# Recognizing a loop-rich site on a DUF2493 protein

A surface built from loops and short stretches of helix poses a mixed chemical problem. Its backbone carbonyls and amides are exposed, its charged side chains are well solvated, and its aromatic rings lie among them. A binder must cover the nonpolar parts while replacing the hydrogen bonds to water that it displaces. Here the target is a DUF2493 domain-containing protein from Actinomycetes, and the binder is a 67-residue minibinder with three helices.

Target sequence: MRVLITGSRHWTDRATIRDAITAATRAVPASEVTIVHGDCPYGGADLIAADVATELGMRVEAHPADWKRLGKAAGPHRNQLMVDRGADVCLAFPEQGSRGTWDCVRRARTAGIPVTVN

Starting binder: PPPEPPEPFARLASGYDPDEFIDFLRFSLRYYAMLRAGDPQVSADSRQGKRVLMFLRYALERARAAQ

Backbone model:
């Protein structure tokens, strides 16, 4: 089961992320879950979700943006690559001004990936 | 000359966006205050905690170089 994470780089509420992951994966053994995230340099929801995955025995798949090669297009390009690889669900953790989070949500919805917004 | 930022923060070396540095400095100081307060939502051993401490070390080195 592939769980796509997107969210604010200012997110600190680990409990909300843990609860969302747990609820989405109840029916699946942890060793068969992959947490897919954008590996934001500044962390936030991405790194918290990766830490939760490690704690729960889940797999982690990181997709850092290539800002050196792609500049301002790096974030959206990385979001589309994650969506194109596929996911069973997207968990979003937006905060005020989280435009990158909403970009990823839009791409996920367009691809038919169900999105839970927290 | 300013010190080279560590790999996750390589975009800061270009002077790409000074507001980006200040934004993460503010976040990192808040995160550090939570660590000092023993807040269970944060940990120095977490991926986020390691990233914050790495950045704060860089920010201090950068400040010293400016003197």
């Amino acid at each position: 089961m592939r769980v796509l994470i997107t969210g604010s780089r200012h997110w600190t509420d680990r409990a909300t992320i843990r609860d969302a992951i747990t609820a989405a994966t109840r029916a699946v053994p942890a060793s068969e879950v992959t947490i897919v995230h954008g590996d934001c340099p500044y962390g936030g929801a991405d790194l918290i979700a990766a830490d939760v995955a490690t704690e729960l025995g889940m797999r982690v798949e990181a997709h850092p943006a290539d800002w050196k090669r792609l500049g301002k297009a790096a974030g959206p390009h990385r979001n589309q690559l994650m969506v194109d690889r596929g996911a069973d669900v997207c968990l979003a953790f937006p905060e005020q001004g989280s435009r990158g989070t909403w970009d990823c949500v839009r791409r996920a919805r367009t691809a038919g990936i169900p999105v839970t917004v927290n | 000359p300013p010190p080279e930022p560590p790999e996750p923060f390589a975009r800061l070396a270009s002077g790409y966006d000074p507001d980006e540095f200040i934004d993460f400095l503010r976040f990192s100081l808040r995160y550090y205050a939570m660590l000092r307060a023993g807040d269970p939502q944060v940990s120095a051993d977490s991926r986020q905690g390691k990233r914050v401490l790495m950045f704060l070390r860089y920010a201090l080195e950068r400040a010293r170089a400016a003197q």

Every structure and reported effect comes from computed prediction, not from measurement.

Initially, the binder's helix 1 touches target W67, and helix 2 lies along target R9, H10, T12 and Y42. Helix 3 meets the target's loop around P41 and its helix bearing L47 and D51. Each candidate is made from, and compared with, the baseline, meaning the best design so far. Edits always refer to the binder.

## 1. F24Y/R30E

F24Y/R30E is predicted to diminish binding. Both positions are in helix 2. Y24 keeps the phenylalanine's contact with target Y42 and adds a hydrogen bond to its backbone. E30, however, loses the arginine's bond to the backbone of target H10 and finds no lasting partner. A carboxylate cannot donate as arginine does, which may matter, although the tyrosine could also carry a cost.

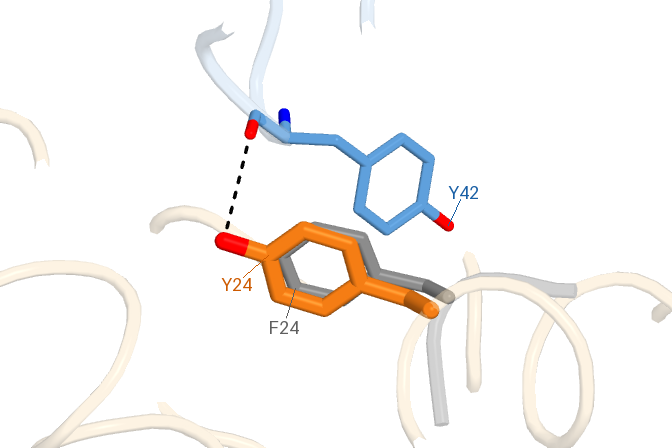
F24Y beside target Y42, with the old side chain in gray, the new one in orange and target residues in blue. Each close-up shows one of several predicted models, with close polar atoms joined by dashes; some don't hold up in repeat predictions, and the text doesn't count them.

## 2. R11F/R51N

R11F/R51N comes out behind in the prediction. In helix 1, F11 extends the old contact with target W67 to P41 and Y42. In helix 3, N51 keeps a bond to the backbone of target P41 but gives up the arginine's salt bridge to D39, backbone bond to C40 and contact with L47. Binder E20 also leaves target Y42. The added aromatic contact apparently fails to repay these losses.

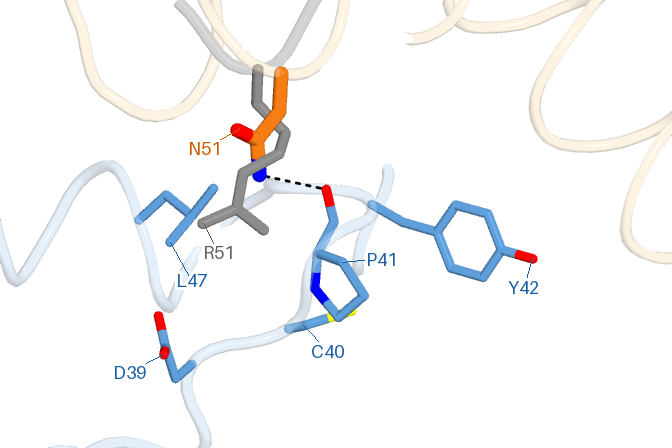
R51N with target D39, C40, P41, Y42 and L47.

## 3. R30L/R51I

With R30L/R51I, predicted binding falls sharply, and no reliable pose emerges. In the baseline, binder R30 bonds to the backbone of target H10, and binder R51 to that of C40 and P41. Leucine and isoleucine side chains cannot donate hydrogen bonds, so the loss of these anchors is a plausible cause.

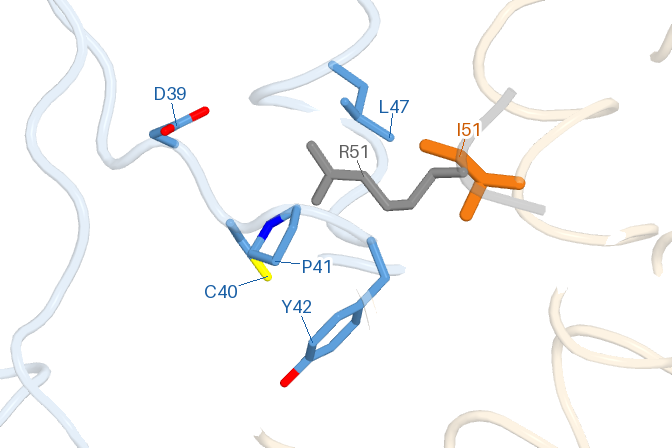
R51I with target D39, C40, P41, Y42 and L47.

## 4. E20W/Q41L

E20W/Q41L comes out far behind, with an uncertain predicted placement. E20 in helix 2 had paired with target R9 and bonded to Y42. Q41, in a binder loop, had bonded to target D13 and the backbone of R14 and A15. Hydrophobic replacements probably suit these polar partners poorly.

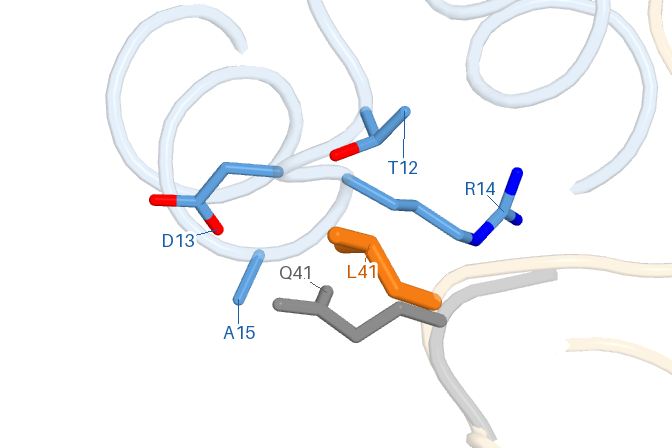
Q41L laid onto the baseline pose, near target T12, D13, R14 and A15.

## 5. R30L/Q41K

The prediction for R30L/Q41K is much weaker binding. The binder adopts a different pose, in which neither new residue keeps in touch with the target. The old bonds to target H10, D13, R14 and A15 are gone. Lysine might seem a natural partner for target D13, but it cannot both donate and accept as glutamine does.

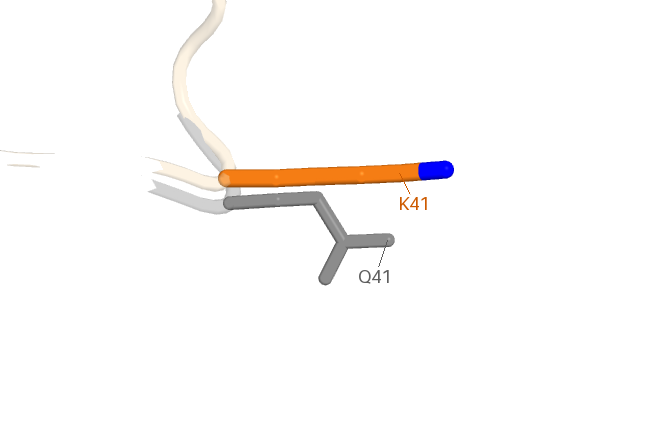
Q41K with the old binder laid onto the new pose, where no target residue is close enough to be drawn.

## 6. Q48N/R51P

Q48N/R51P is predicted to diminish binding greatly, and its pose is unresolved. Binder Q48 had rested against target G43 and bonded to the backbone of Y42 and G44. Asparagine offers the same amide with less reach. Proline removes the polar contacts of binder R51 and may also distort helix 3.

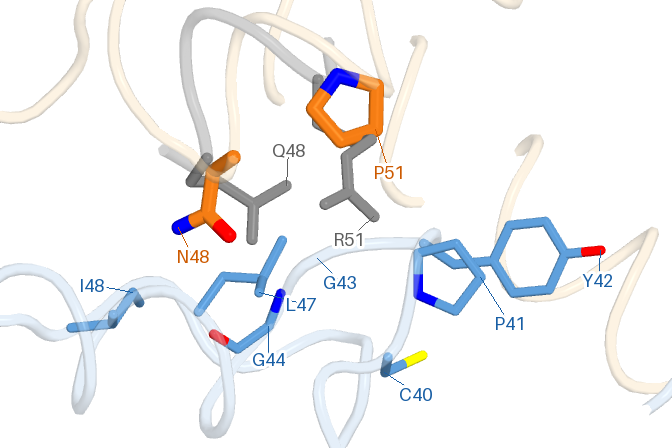
Q48N/R51P with target C40, P41, Y42, G43, G44, L47 and I48.

## 7. D23N/F27Y

D23N/F27Y, both in helix 2, falls far behind in the prediction and gives no trustworthy pose. Binder D23 had formed a salt bridge with target R9 and a hydrogen bond with H10, while binder F27 lay against target H10 and T12. Asparagine removes the charge and tyrosine adds a hydroxyl. This pair alone cannot separate their effects.

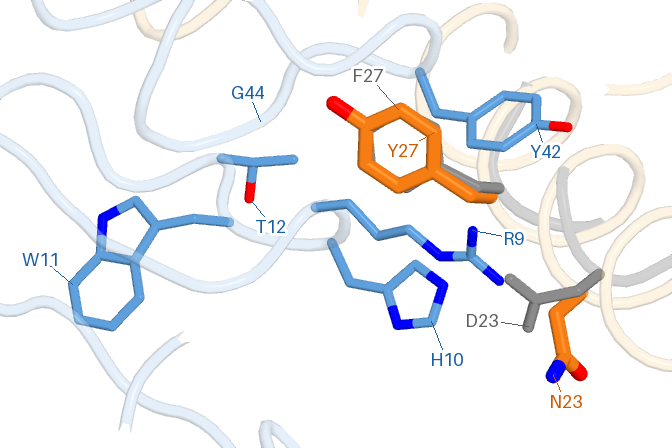
D23N/F27Y laid onto the baseline pose, near target R9, H10, W11 and T12.

## 8. R11P/F27Y

R11P/F27Y is predicted to boost binding and becomes the baseline. P11 still touches target W67. Y27 keeps the ring contacts with target H10 and T12 and adds a hydrogen bond to the backbone of W11, a good use of a hydroxyl beside an exposed loop. Binder Q48 also gains contacts with target L47, I48 and D51. Neither edit earns sole credit, but the tyrosine's success here points to D23N as the likelier liability in candidate 7.

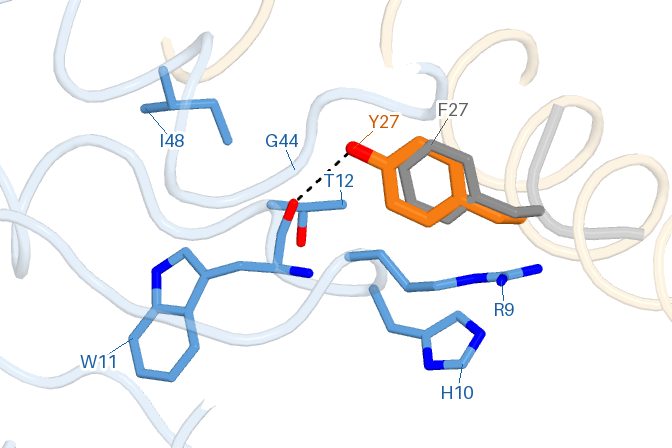
F27Y with target R9, H10, W11, T12, G44 and I48.

## 9. P11H/F24I

P11H/F24I comes out ahead in the prediction, and both edits are carried forward. Where proline touched only target W67, H11 also lies against P41 and Y42 and hydrogen-bonds to Y42. I24 retains the contact with target Y42 and adds one with R9, while binder R51 settles against target P41 and Y42. A polar ring and a compact aliphatic group appear to enclose this protruding loop more closely.

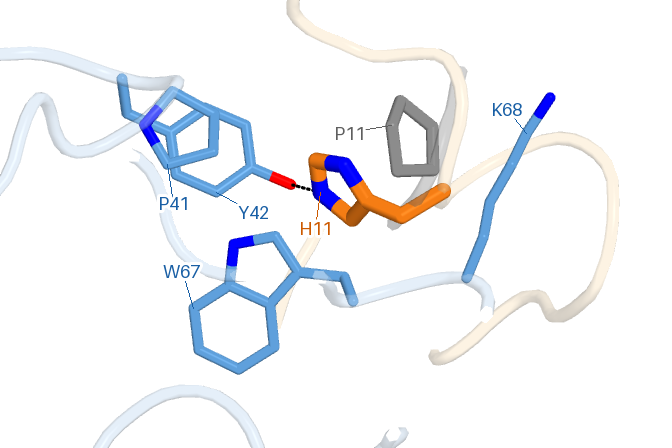
P11H with target P41, Y42, W67 and K68.

## 10. P8L/I24Y

Predicted binding declines with P8L/I24Y. Loop position 8 only grazes target P41, as either proline or leucine. Y24 bonds to the backbone of target Y42 but loses the isoleucine's contact with R9, and binder F9, H11 and R51 no longer nestle against target P41. The larger ring may hold the binder away from the loop.

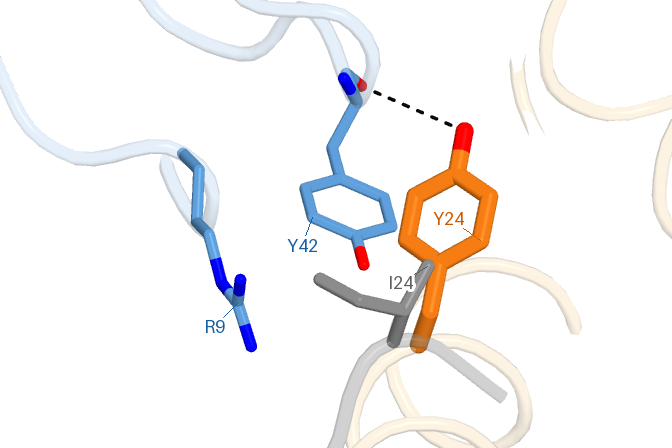
I24Y with target R9 and Y42.

## 11. Y27Q/R30T

Y27Q/R30T is expected to diminish binding severely. Q27 bonds to target H10 and the backbone of R9, but abandons the tyrosine's contacts with W11 and T12. T30 loses the arginine's bond to the backbone of target H10, and binder D23 loses its salt bridge to target R9. Although binder R51 gains a bridge to target D39, the smaller side chains seem to loosen the grip of helix 2.

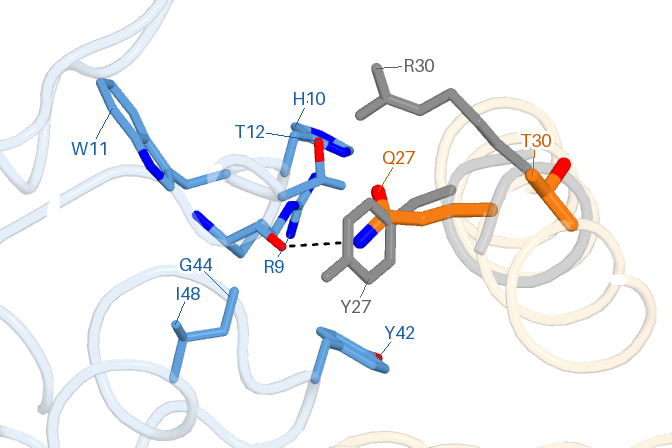
Y27Q/R30T with target R9, H10, W11 and T12.

## 12. D23T/R51I

The prediction puts D23T/R51I far behind, without a dependable pose. Threonine cannot supply the aspartate's charge to target R9. Isoleucine lacks the reach and donor groups with which binder R51 lay along target P41, Y42 and L47 and bonded to the P41 backbone. Either loss could be responsible.

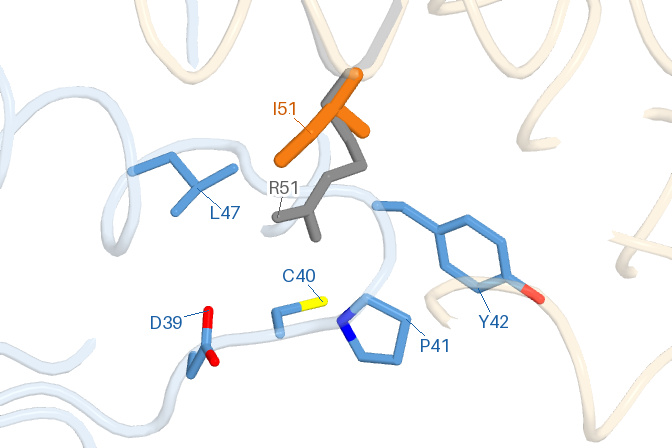
R51I laid onto the baseline pose, near target D39, C40, P41, Y42 and L47.

## 13. D23E/S46P

D23E/S46P brings a large drop in predicted binding and leaves the placement in doubt. Glutamate keeps the charge of binder D23, but its extra methylene may spoil the fit to target R9 and H10. Binder S46 only brushed target D51, yet proline could reshape the loop just before helix 3. The old contacts do not settle the cause.

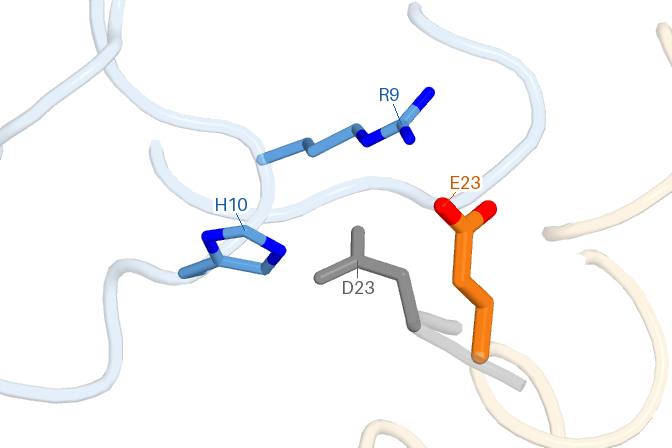
D23E laid onto the baseline pose, near target R9 and H10.

## 14. Q41H/R47Y

Q41H/R47Y also trails far behind in the prediction, with no settled pose. Binder R47, in helix 3, had stretched across target L47 and A50, paired with D51 and bonded to T54. Tyrosine cannot reproduce that salt bridge. Histidine may also lack the flexibility with which binder Q41 reached the backbone of target R14 and A15.

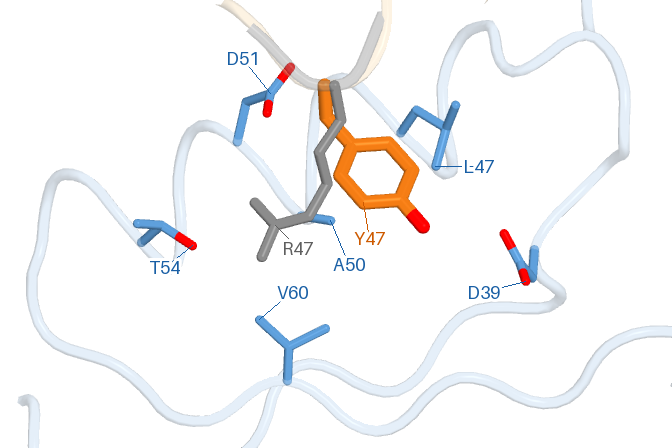
R47Y laid onto the baseline pose, near target L47, A50, D51 and T54.

## 15. F9L/S46T

F9L/S46T is predicted to boost binding, and these loop edits enter the baseline. L9 covers target P41 and Y42 as phenylalanine did. T46 turns a glancing contact with target D51 into close packing and a hydrogen bond, perhaps because its branched side chain holds the hydroxyl in place. Binder R30 gains a bond to target T12, while binder E20 loses its bond to target Y42. The clearest local gain is at position 46, though it is not tested alone.

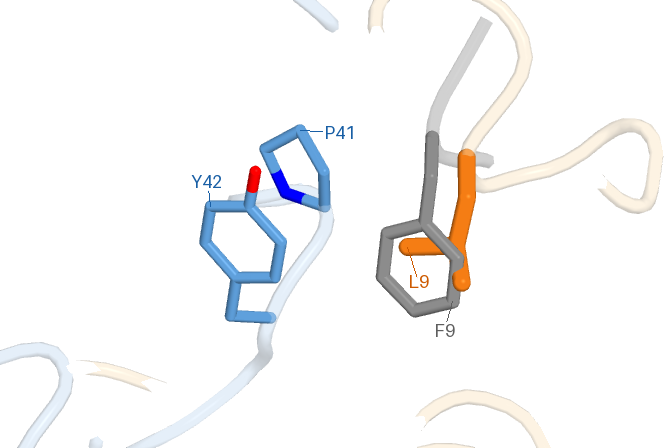
F9L with target P41 and Y42.

## 16. L9F/I24Y

L9F/I24Y comes out behind in the prediction. F9 touches target Y42 but misses P41, which leucine reached. Y24 again trades contact with target R9 for a bond to the Y42 backbone. Binder R51 loses its packing against target P41 and Y42, and binder F55 leaves Y42. Every candidate with Y24 has fallen behind, suggesting that its hydrogen bond comes at the expense of fit.

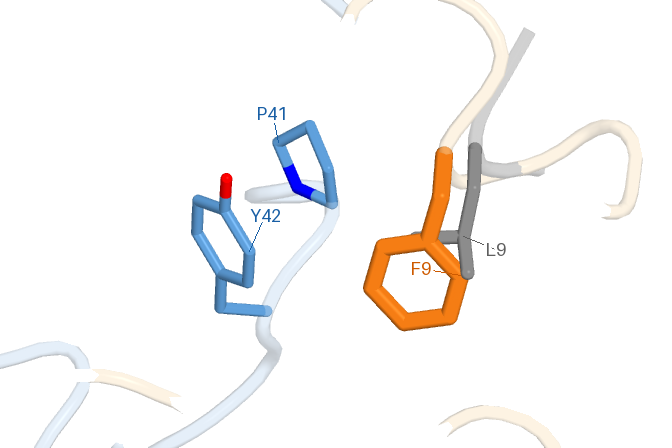
L9F with target P41 and Y42.

## 17. H11M/D23P

For H11M/D23P, predicted binding is greatly diminished and the pose is unreliable. Methionine cannot replace the histidine's hydrogen bond to target Y42. Proline removes the aspartate's links to target R9 and H10 and may kink helix 2. Because several side chains have already fitted at position 11, the proline is the stronger suspect.

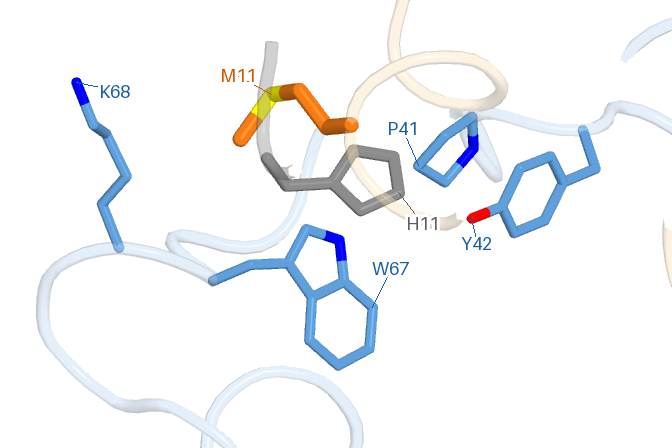
H11M laid onto the baseline pose, near target P41, Y42, W67 and K68.

## 18. E20W/Y27M

E20W/Y27M loses heavily in the prediction. W20 still touches target R9 but forms no salt bridge, and M27 covers target H10 and T12 without bonding to W11. Binder D23 loses its polar links to target R9 and H10, and binder R30 its bond to target T12. Packing alone seems unable to sustain this network.

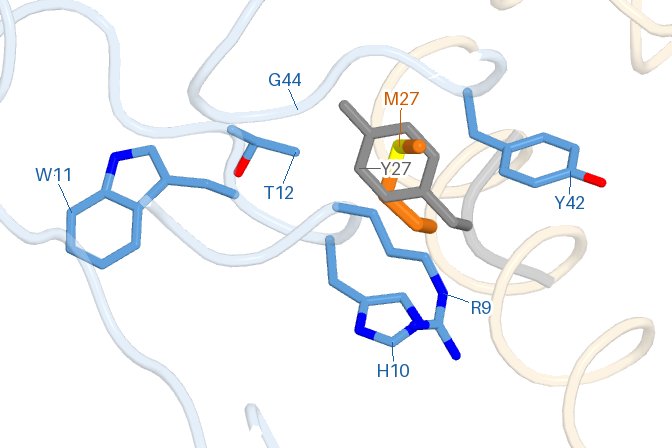
Y27M with target R9, H10, W11 and T12.

## 19. I24K/F55V

I24K/F55V is predicted to diminish binding substantially. K24 keeps the isoleucine's contacts with target R9 and Y42 and bonds to the R9 backbone, but it places a positive charge beside that arginine. V55, in helix 3, still touches target Y42 with a smaller side chain, while binder L9 loses target P41. Repulsion and thinner coverage may both contribute.

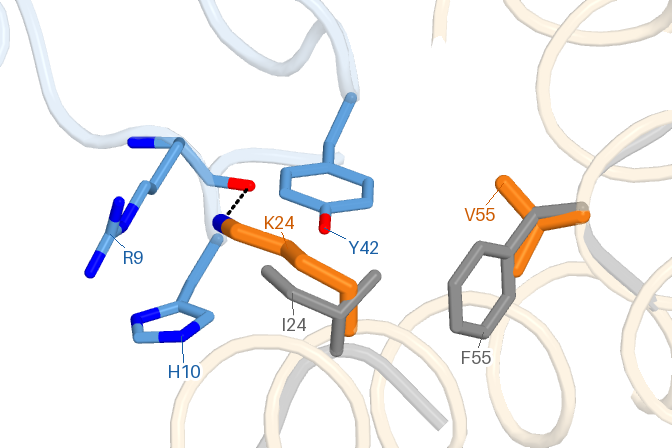
I24K/F55V with target R9, H10 and Y42.

## What the predictions favor

The best design is candidate 15, which differs from the start by F9L/R11H/F24I/F27Y/S46T. It comes out far ahead of the starting binder in the prediction, with a confidently modelled interface.

Final binder: PPPEPPEPLAHLASGYDPDEFIDILRYSLRYYAMLRAGDPQVSADTRQGKRVLMFLRYALERARAAQ

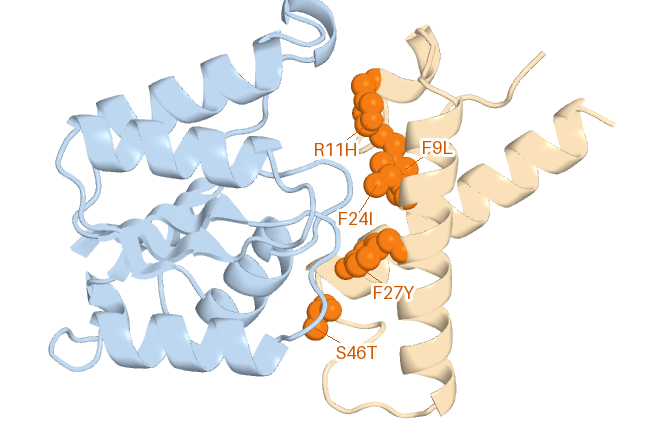
The whole final complex, with the target in pale blue, the binder in pale orange and side chains that differ from the start as orange spheres.

All edits came in pairs, so individual preferences remain inferences. Along the target's R9–A15 stretch, the predictions favor precisely placed polar groups. Binder E20 and D23 supply carboxylates to target R9, and D23 also bonds to H10. Binder Y27 offers a ring to target H10 and T12 and a hydroxyl to the W11 backbone. Binder R30 and Q41 provide long hydrogen-bonding side chains, and M34 covers target T12.

Around target P41 and Y42, the predictions favor a close enclosure: aliphatic side chains at binder 9 and 24, histidine at 11, phenylalanine at 55, and glutamine at 48 and arginine at 51 to engage the loop's backbone. At target D51, they favor threonine at binder 46 and arginine at 47.

The changes to avoid are hydrophobic replacements for the polar anchors, any tested substitute for binder D23, proline at helical positions 23 or 51, and tyrosine or a positive charge at 24. On this target, an added hydrogen bond appears worthwhile only when the surrounding fit survives.